# Reading a nanobody interface, side chain by side chain

The target was a DUF4279 domain-containing protein from Burkholderiales.

Target sequence: MQERRDVYAYFWVEGYFVSHADISARLGLTPSSTRSLGEQGRYGAPARANGWELLSPLARGEGLLQDYLDSLLDLLESRAAAVRELASDYSAGINCVGYYHGANPGLHLSRRLIARLAALNLPVDFDLYNYGHDRTA

Starting nanobody, numbered sequentially rather than by an antibody scheme: EVQLVESGGGLVQPGGSLRLSCAASGFTFSDYFMSWVRQAPGKGLEWIGRINDEGSTKYNPSLKSLVTISRDNSKNTLYLQMNSLRAEDTATYYCARLGSGGRGNWDWGQGTTVTVSS

This is the structural model for those sequences.
Amino acid sequence: MQERRDVYAYFWVEGYFVSHADISARLGLTPSSTRSLGEQGRYGAPARANGWELLSPLARGEGLLQDYLDSLLDLLESRAAAVRELASDYSAGINCVGYYHGANPGLHLSRRLIARLAALNLPVDFDLYNYGHDRTA
Amino acid sequence: EVQLVESGGGLVQPGGSLRLSCAASGFTFSDYFMSWVRQAPGKGLEWIGRINDEGSTKYNPSLKSLVTISRDNSKNTLYLQMNSLRAEDTATYYCARLGSGGRGNWDWGQGTTVTVSS
């Protein structure tokens, strides 16, 4: 049996009434995806708010969550003033997603990483799922 | 379990005022941004405004002069004060906890209905 992980992270802004392009222009960044309020979602439910997302530059895969966070923060810190403004104006944060097979992975956030998040005034959410060991034997 | 319960809706005459309340439970209320959203009959959702964890507000510009959002963290309660109400303000008003993931993972109340009519 092999331990495996499938991890990614993204920055998000939600609940604005200006255009998606206005958000992009304020940040100087191109989003990975956007959603318009009322837009029909993949599963049929309409979007409850305008949304703007930017994936971590570290590609989805088998990295550690803290590495996805570090990579995303490197990018966001180049736009720190705009990020703090958007977090004050609307709702903004970082979400980390992890799918694991094996033992519980644990999570380590260094003091430096915590300070970087606080300086940007961003909450972080963790959606972590462990399906346990594969029982193929 | 997160619960958000709106109250204070009802019938009001044009030009009148109304204060809506949202009682929150099941989470640390003071840690969360909160929002008000409304939906008029047959219309889409319209964002009214949000109040952050420090009490700072941001409003939909078309509604800014008509609404005030406040919170009382000691009572776990969010408020919406509406003034100078008109027929177009007839809607169901929802309290929402802003939160996690940015993919529409808001927690919503059941809503309270405001009807503005002579």
């Amino acid at each position: 049996m092999q331990e495996r992980r499938d991890v990614y992270a993204y920055f998000w802004v939600e609940g604005y009434f200006v255009s998606h392009a206005d958000i992009s222009a304020r940040l100087g960044l191109t989003p990975s995806s956007t959603r318009s309020l009322g837009e029909q979602g993949r599963y049929g439910a309409p979007a409850r708010a305008n949304g703007w997302e930017l994936l971590s530059p570290l590609a989805r895969g088998e990295g550690l969550l803290q590495d996805y966070l570090d990579s995303l923060l490197d990018l966001l810190e180049s736009r720190a003033a705009a990020v703090r403004e958007l977090a004050s104006d609307y709702s903004a944060g970082i979400n980390c997603v992890g799918y694991y097979h094996g033992a519980n992975p644990g999570l380590h956030l260094s003091r430096r990483l915590i300070a970087r998040l606080a300086a940007l005034n961003l909450p972080v959410d963790f959606d972590l799922y462990n399906y346990g060991h594969d029982r193929t034997a | 379990e997160v619960q958000l319960v709106e109250s204070g809706g009802g019938l009001v005459q044009p030009g009148g005022s109304l204060r809506l309340s949202c009682a929150a439970s099941g989470f640390t209320f003071s840690d969360y941004f909160m929002s008000w959203v409304r939906q008029a009959p047959g219309k889409g959702l319209e964002w009214i405004g949000r109040i952050n964890d420090e009490g700072s507000t941001k409003y939909n510009p078309s509604l800014k002069s008509l609404v005030t959002i406040s919170r009382d963290n000691s009572k776990n309660t969010l408020y919406l004060q509406m003034n100078s109400l008109r027929a177009e303000d007839t809607a169901t008003y929802y309290c929402a906890r802003l939160g996690s993931g940015g993919r529409g993972n808001w927690d919503w109340g059941q809503g309270t209905t405001v009807t503005v009519s002579s």

Every structure and outcome described here was computed, and none rests on a binding measurement.

## CDR2 and the target surface around D89

The first candidate carried K58R, exchanging one positive side chain for another in the binder's CDR2 loop. The starting design could not be placed reliably on the target, so the contacts of K58, like those of its other residues, were unknown. The modelled interaction stayed about the same, and the mutation was not kept. R58 lay against the target's D89 and formed a salt bridge with it, but that charge pair was apparently not enough to improve a poorly defined complex.

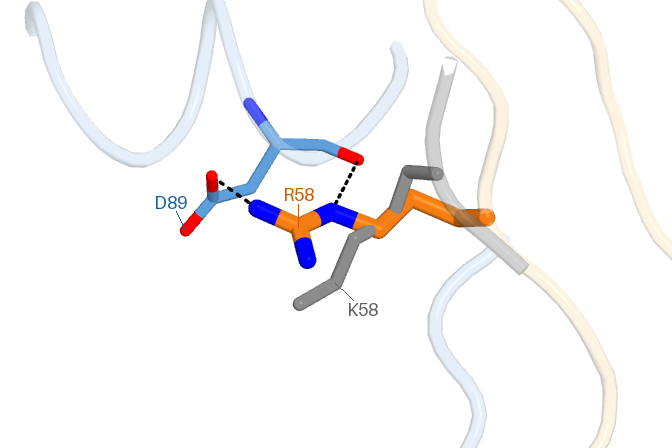
K58R beside the target's D89, with the old side chain in gray, the new one in orange and the target residue in blue. Throughout, dashed lines are the polar contacts of just the one model drawn; the text follows the consensus of the predictions, so the two can differ.

K58N replaced the same lysine with a shorter, neutral amide. The calculation had no real preference between this candidate and the start. N58 hydrogen-bonded to the backbone of the target's D89 and rested against Y90, so a different chemistry reached the same patch, again without a net benefit.

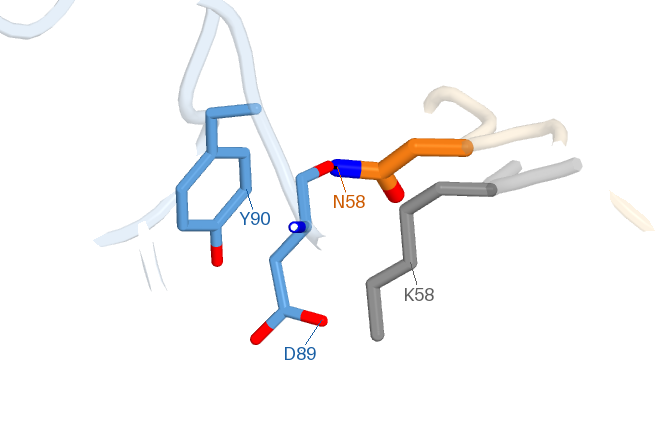
K58N with the target's D89 and Y90.

One position along, Y59M swapped an aromatic ring with no known partners for a flexible, nonpolar chain. This too made little difference to the modelled interaction. The complex remained too uncertain to say what the methionine touched.

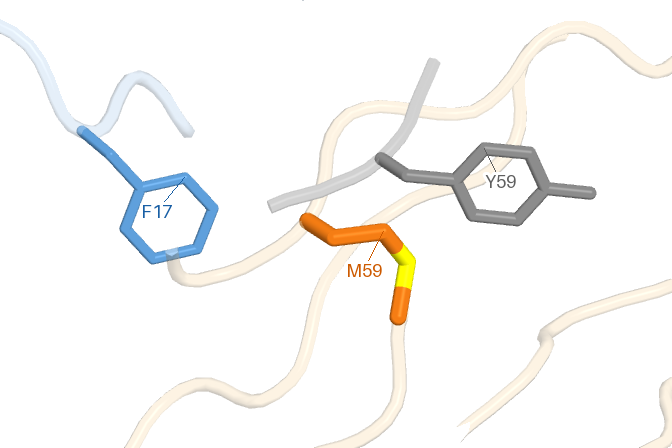
Y59M with the target's F17.

R50W, also in the starting CDR2, put a broad aromatic ring in place of a charged arginine. The candidate came out roughly level with the start, which remained the best design so far. W50 settled against the target's D89 and Y90. Tryptophan offers plenty of surface for such packing, but the contact brought no predicted advantage.

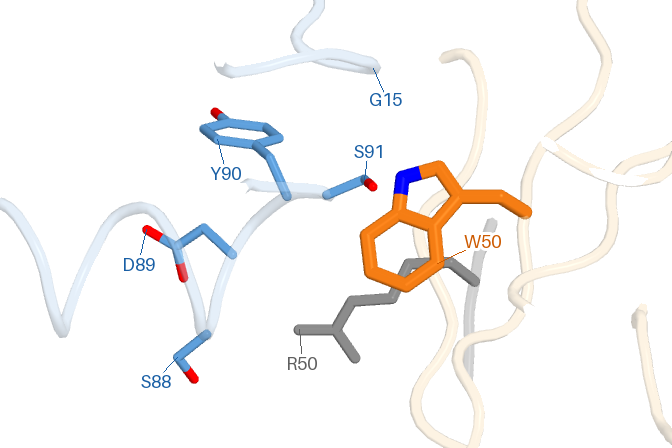
R50W among the target's G15, S88, D89, Y90 and S91.

## CDR3 and the target's strands

G102N added an amide side chain to the binder's CDR3 loop, at a glycine whose contacts were undefined. The modelled interaction got weaker. No dependable binding arrangement emerged, so contacts could not explain the loss. Glycine allows backbone shapes that most residues resist, and the loop may have needed that freedom.

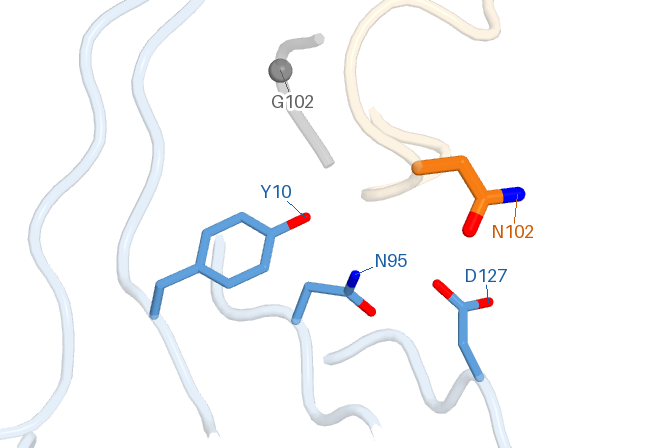
G102N with the target's Y10, N95 and D127, the old binder superimposed on the new pose.

At the neighboring glycine, G101E introduced both bulk and negative charge into the starting design. The calculation disfavored it, and the binder's position was again unresolved. Lost flexibility was one possible cause and repulsion from the target's acidic strand residues another, but neither could be checked against a trustworthy structure.

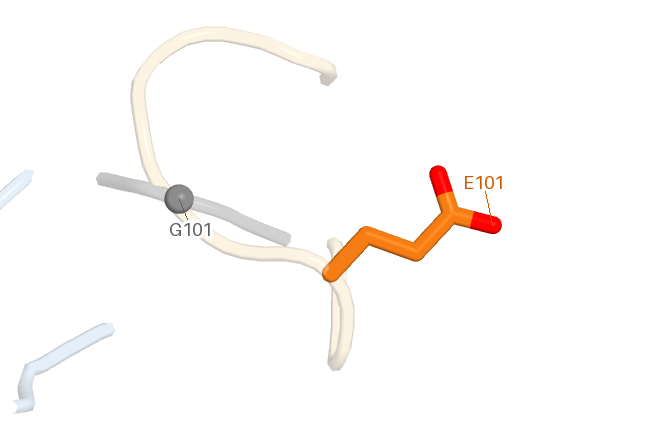
G101E, with the old binder superimposed on the new pose and no target residue near enough to draw.

S100L turned a small polar CDR3 residue, also without known partners, into a larger hydrophobic one. The modelled interaction was essentially unchanged. L100 only grazed the target's D125, whose carboxylate would be expected to offer little to a leucine.

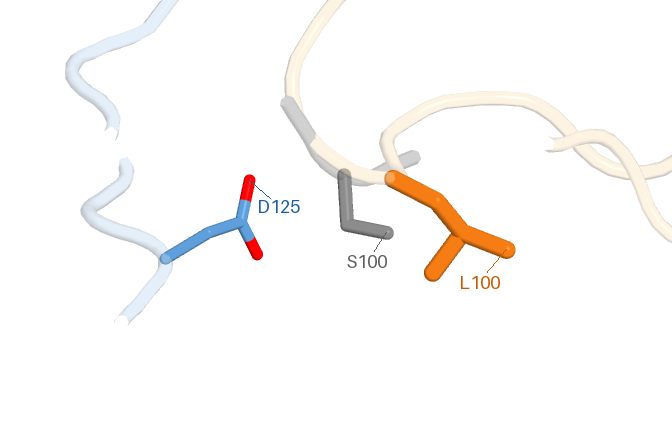
S100L with the target's D125.

S100R gave that same serine position a long, positively charged side chain. The modelled interaction got stronger, and this candidate became the best design so far. R100 itself only brushed the target's D125, so direct contact did not account for the gain. Since leucine had made no difference, a plausible reason was longer-range attraction to the acidic patch formed by the target's D125 and D127.

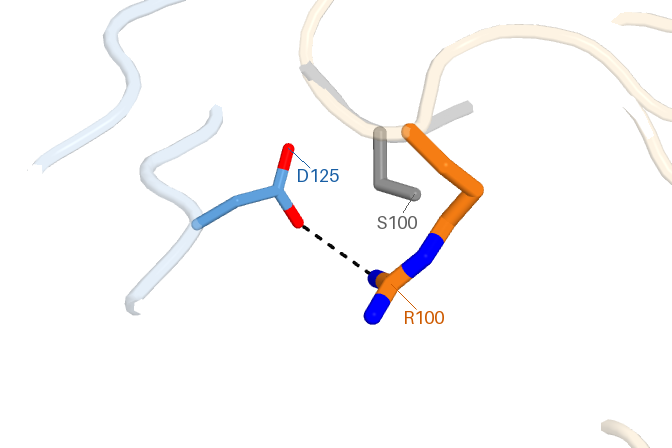
S100R with the target's D125.

## CDR3 between the target's strands and loops

With R100 in place, R103F replaced a CDR3 arginine with an uncharged aromatic ring. The binder's R103 had hydrogen-bonded to the target's Y8 and Y10, lain against Y10 and E53, and formed a salt bridge with E53. The calculation favored the mutation, and it was carried forward.

F103 had no consistent target contact at this stage, but the binder shifted its position. The backbone of its G101 lost hydrogen bonds to the target's Y10 and D125, and that of its G102 lost a bond to R35. In exchange, the binder's G99 backbone bonded to the target's E14, and its framework residue W108 met P46. The benefit probably came from this new seating as a whole.

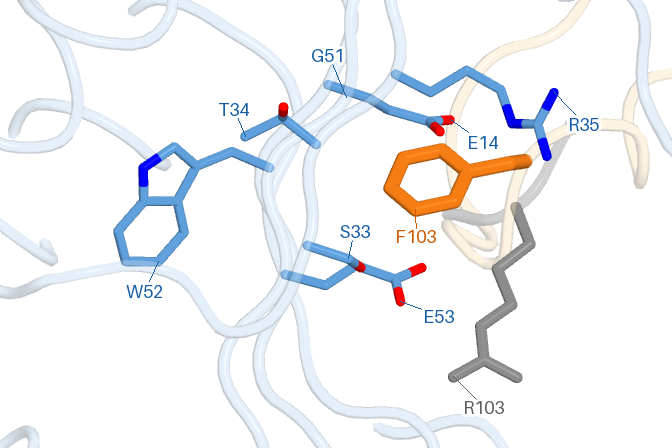
R103F with nearby target residues, including E14, R35, W52 and E53.

Next, W106A cut a bulky CDR3 tryptophan, which had leaned on the target's R48, down to an alanine. A stronger modelled interaction resulted, making this the best design so far. A106 had no lasting contact with the target, and the binder's W108 lost its packing against P46, so the contacts did not explain the improvement. Removing the large ring may have let the loop settle more comfortably.

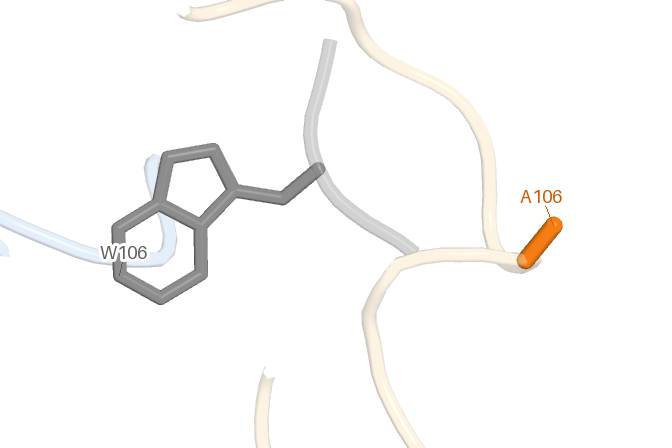
W106A, with the old binder overlaid on the new pose and no target residue within drawing range.

## The acidic patches at the target's D89 and D127

K58R was then tried in the design carrying R100, F103 and A106, where the binder's K58 rested against the target's D89. This time the mutation was disfavored by the calculation, and lysine stayed. R58 kept the packing and added a salt bridge to D89, but over in CDR3, F103 lost a contact it had by then made with the target's R35. The larger charged group may have nudged the binder, buying a local interaction at a cost elsewhere.

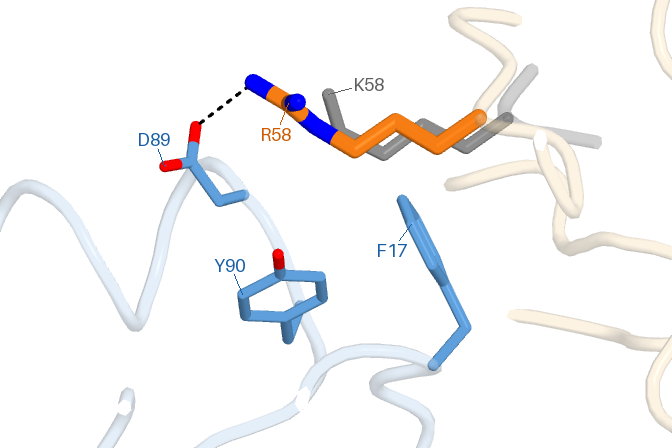
K58R with the target's F17, D89 and Y90.

R100K kept the positive charge in CDR3 while changing its shape. In the best design so far, R100 lay against the target's D125 and formed a salt bridge with D127. Lysine made the modelled interaction stronger and was retained.

K100 preserved those interactions and also packed against the target's W12 and N95, while the binder's F103 gained contact with Q40. Lysine ends in a compact amine instead of arginine's broad, flat group, which probably let its carbon chain fit against the strands while its charge still reached D127.

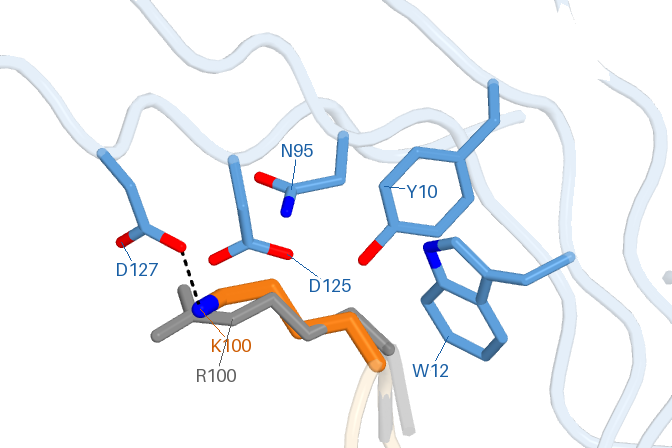
R100K among the target's Y10, W12, N95, D125 and D127.

## CDR3 and the target's R35 to A47 stretch

F103P put proline into the design that now carried K100. Here the binder's F103 was nestled among the target's R35, E39, Q40, G41 and A47. The modelled interaction weakened. P103 made no sustained contact with the target, probably because its small ring, tied back to the main chain, lacked the reach of phenylalanine. Proline may also have constrained the loop.

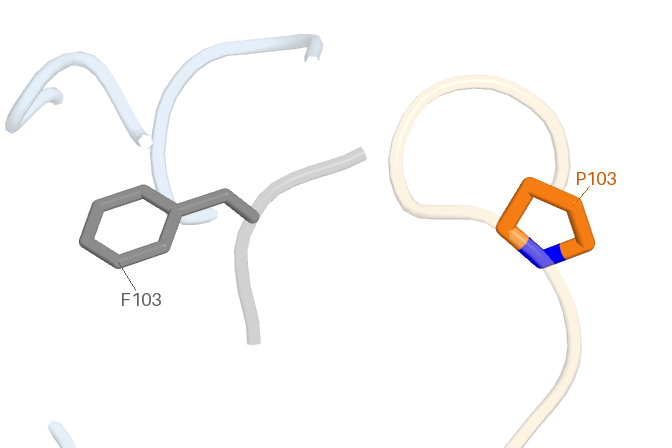
F103P, with the old binder superimposed on the new pose and no target residue close enough to show.

F103L replaced the same nestled ring with a branched hydrophobic side chain. The calculation disfavored this candidate as well, so phenylalanine remained. Like proline, L103 found no stable partner. Hydrophobicity alone seemed insufficient, suggesting that the size or flat face of the aromatic ring suited this stretch of the target.

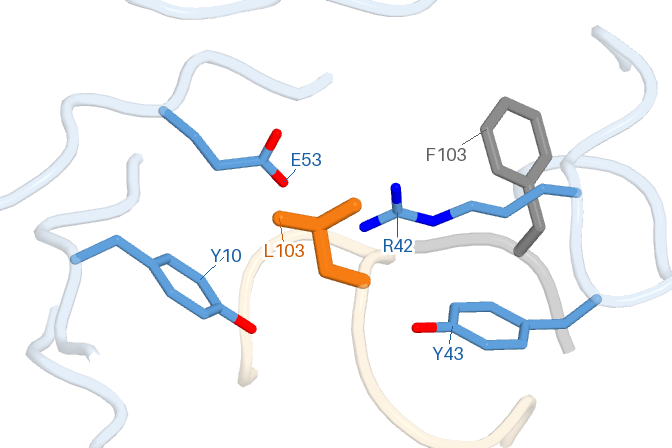
F103L with the target's Y10, R42, Y43 and E53, the old binder overlaid on the new pose.

## CDR2 beside the target's D89 and Y90

K58H placed a shorter, mostly neutral ring in CDR2. In the best design so far, K58 both touched the target's D89 and formed a salt bridge with it. The modelled interaction became far weaker, and the mutation was dropped.

H58 hydrogen-bonded to the D89 backbone and sat against D89 and Y90, but the salt bridge was gone. The effects also spread across the interface. The binder's L98 traded the target's G15 for R48, K100 gained a backbone hydrogen bond to Y10 but left W12, and framework V37 parted from L37. Losing the charge pair and disturbing the wider fit probably both mattered. Neutral asparagine had been tolerated here in the starting design, perhaps because there was no settled interface to upset.

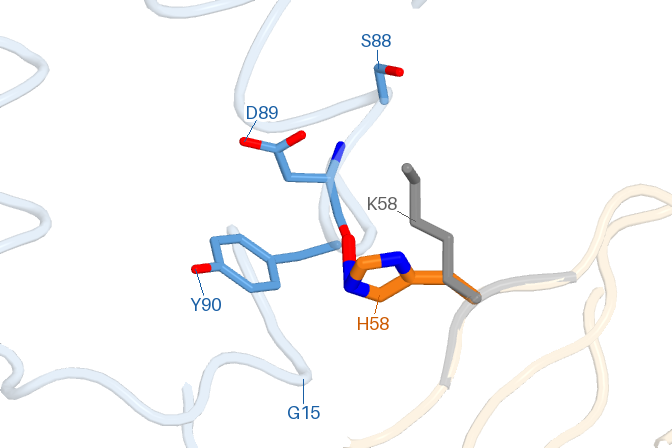
K58H with the target's G15, S88, D89 and Y90, the old binder superimposed on the new pose.

## CDR3 beside the target's A45

G104M added a long side chain where the binder's glycine had only skimmed the target's loop residue A45. This candidate was disfavored by the calculation. M104 made no persistent contact of its own, while the binder's K100 lost its packing against W12 and N95, and F103 lost E39. Glycine's small size or flexibility likely helped the loop present those side chains to the target.

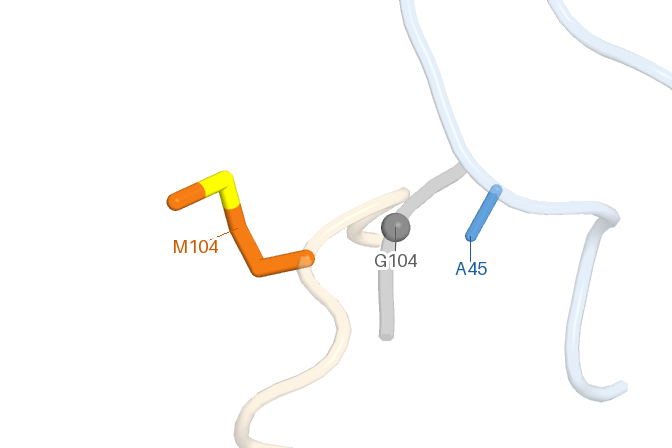
G104M with the target's A45.

N105V exchanged a polar CDR3 residue that rested on the target's A45 for a nonpolar one branching close to the backbone. It left the modelled interaction much weaker, and the binder could no longer be placed with confidence. Without reliable contacts the cause was uncertain, although valine's narrower backbone preferences may have clashed with a loop shape that asparagine allowed.

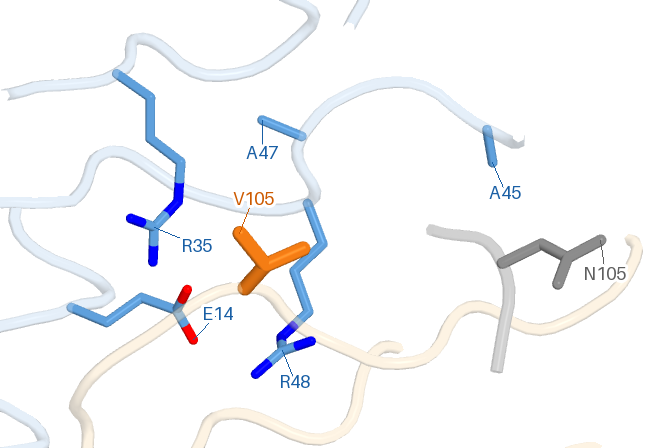
N105V with the target's E14, R35, A45, A47 and R48, the variant overlaid on the earlier design's pose.

## The interface as a whole

The best design overall was the one produced by R100K, differing from the start by S100K, R103F and W106A. Its modelled interaction was far stronger than that of the starting nanobody, although the interface was predicted with only moderate confidence.

Final nanobody sequence: EVQLVESGGGLVQPGGSLRLSCAASGFTFSDYFMSWVRQAPGKGLEWIGRINDEGSTKYNPSLKSLVTISRDNSKNTLYLQMNSLRAEDTATYYCARLGKGGFGNADWGQGTTVTVSS

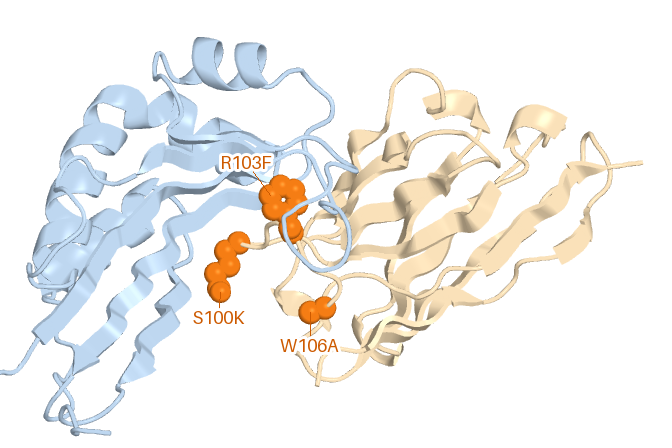
The whole final complex, with the target in pale blue, the binder in pale orange and the side chains that differ from the start as orange spheres.

The predictions favored a binder whose CDR3 spanned the target's strands and loops. At position 100 they preferred a positive charge, with lysine the best of those tried, pairing with the target's D127 and lying along W12, N95 and D125. At 103 they preferred phenylalanine against the target's R35 to A47 stretch, and at 106 a small alanine over tryptophan. In CDR2, once the interface had formed, lysine at 58 suited the target's D89 better than arginine or histidine did.

Other binder positions supported the modelled complex, though most were never varied. The target's R48 formed a salt bridge with D107, hydrogen-bonded to the backbones of R97 and G99, and lay against A96 and W108. The binder's L98 covered E14 and G15, its CDR1 residue F33 met Y90 and S91, and its R50 bonded to the D89 backbone. Nonpolar framework residues also took part, with V37 and L45 against the target's L37, and W47 and P61 against F17.

The changes to avoid, by these predictions, were swapping the binder's F103 for a smaller nonaromatic residue, adding side chains at its glycines 101, 102 and 104, and above all placing histidine at 58 or valine at 105. The calculation favored lysines at the acidic patches, an aromatic ring against the target's loop, and a CDR3 with enough small, flexible residues to hold its shape against that surface.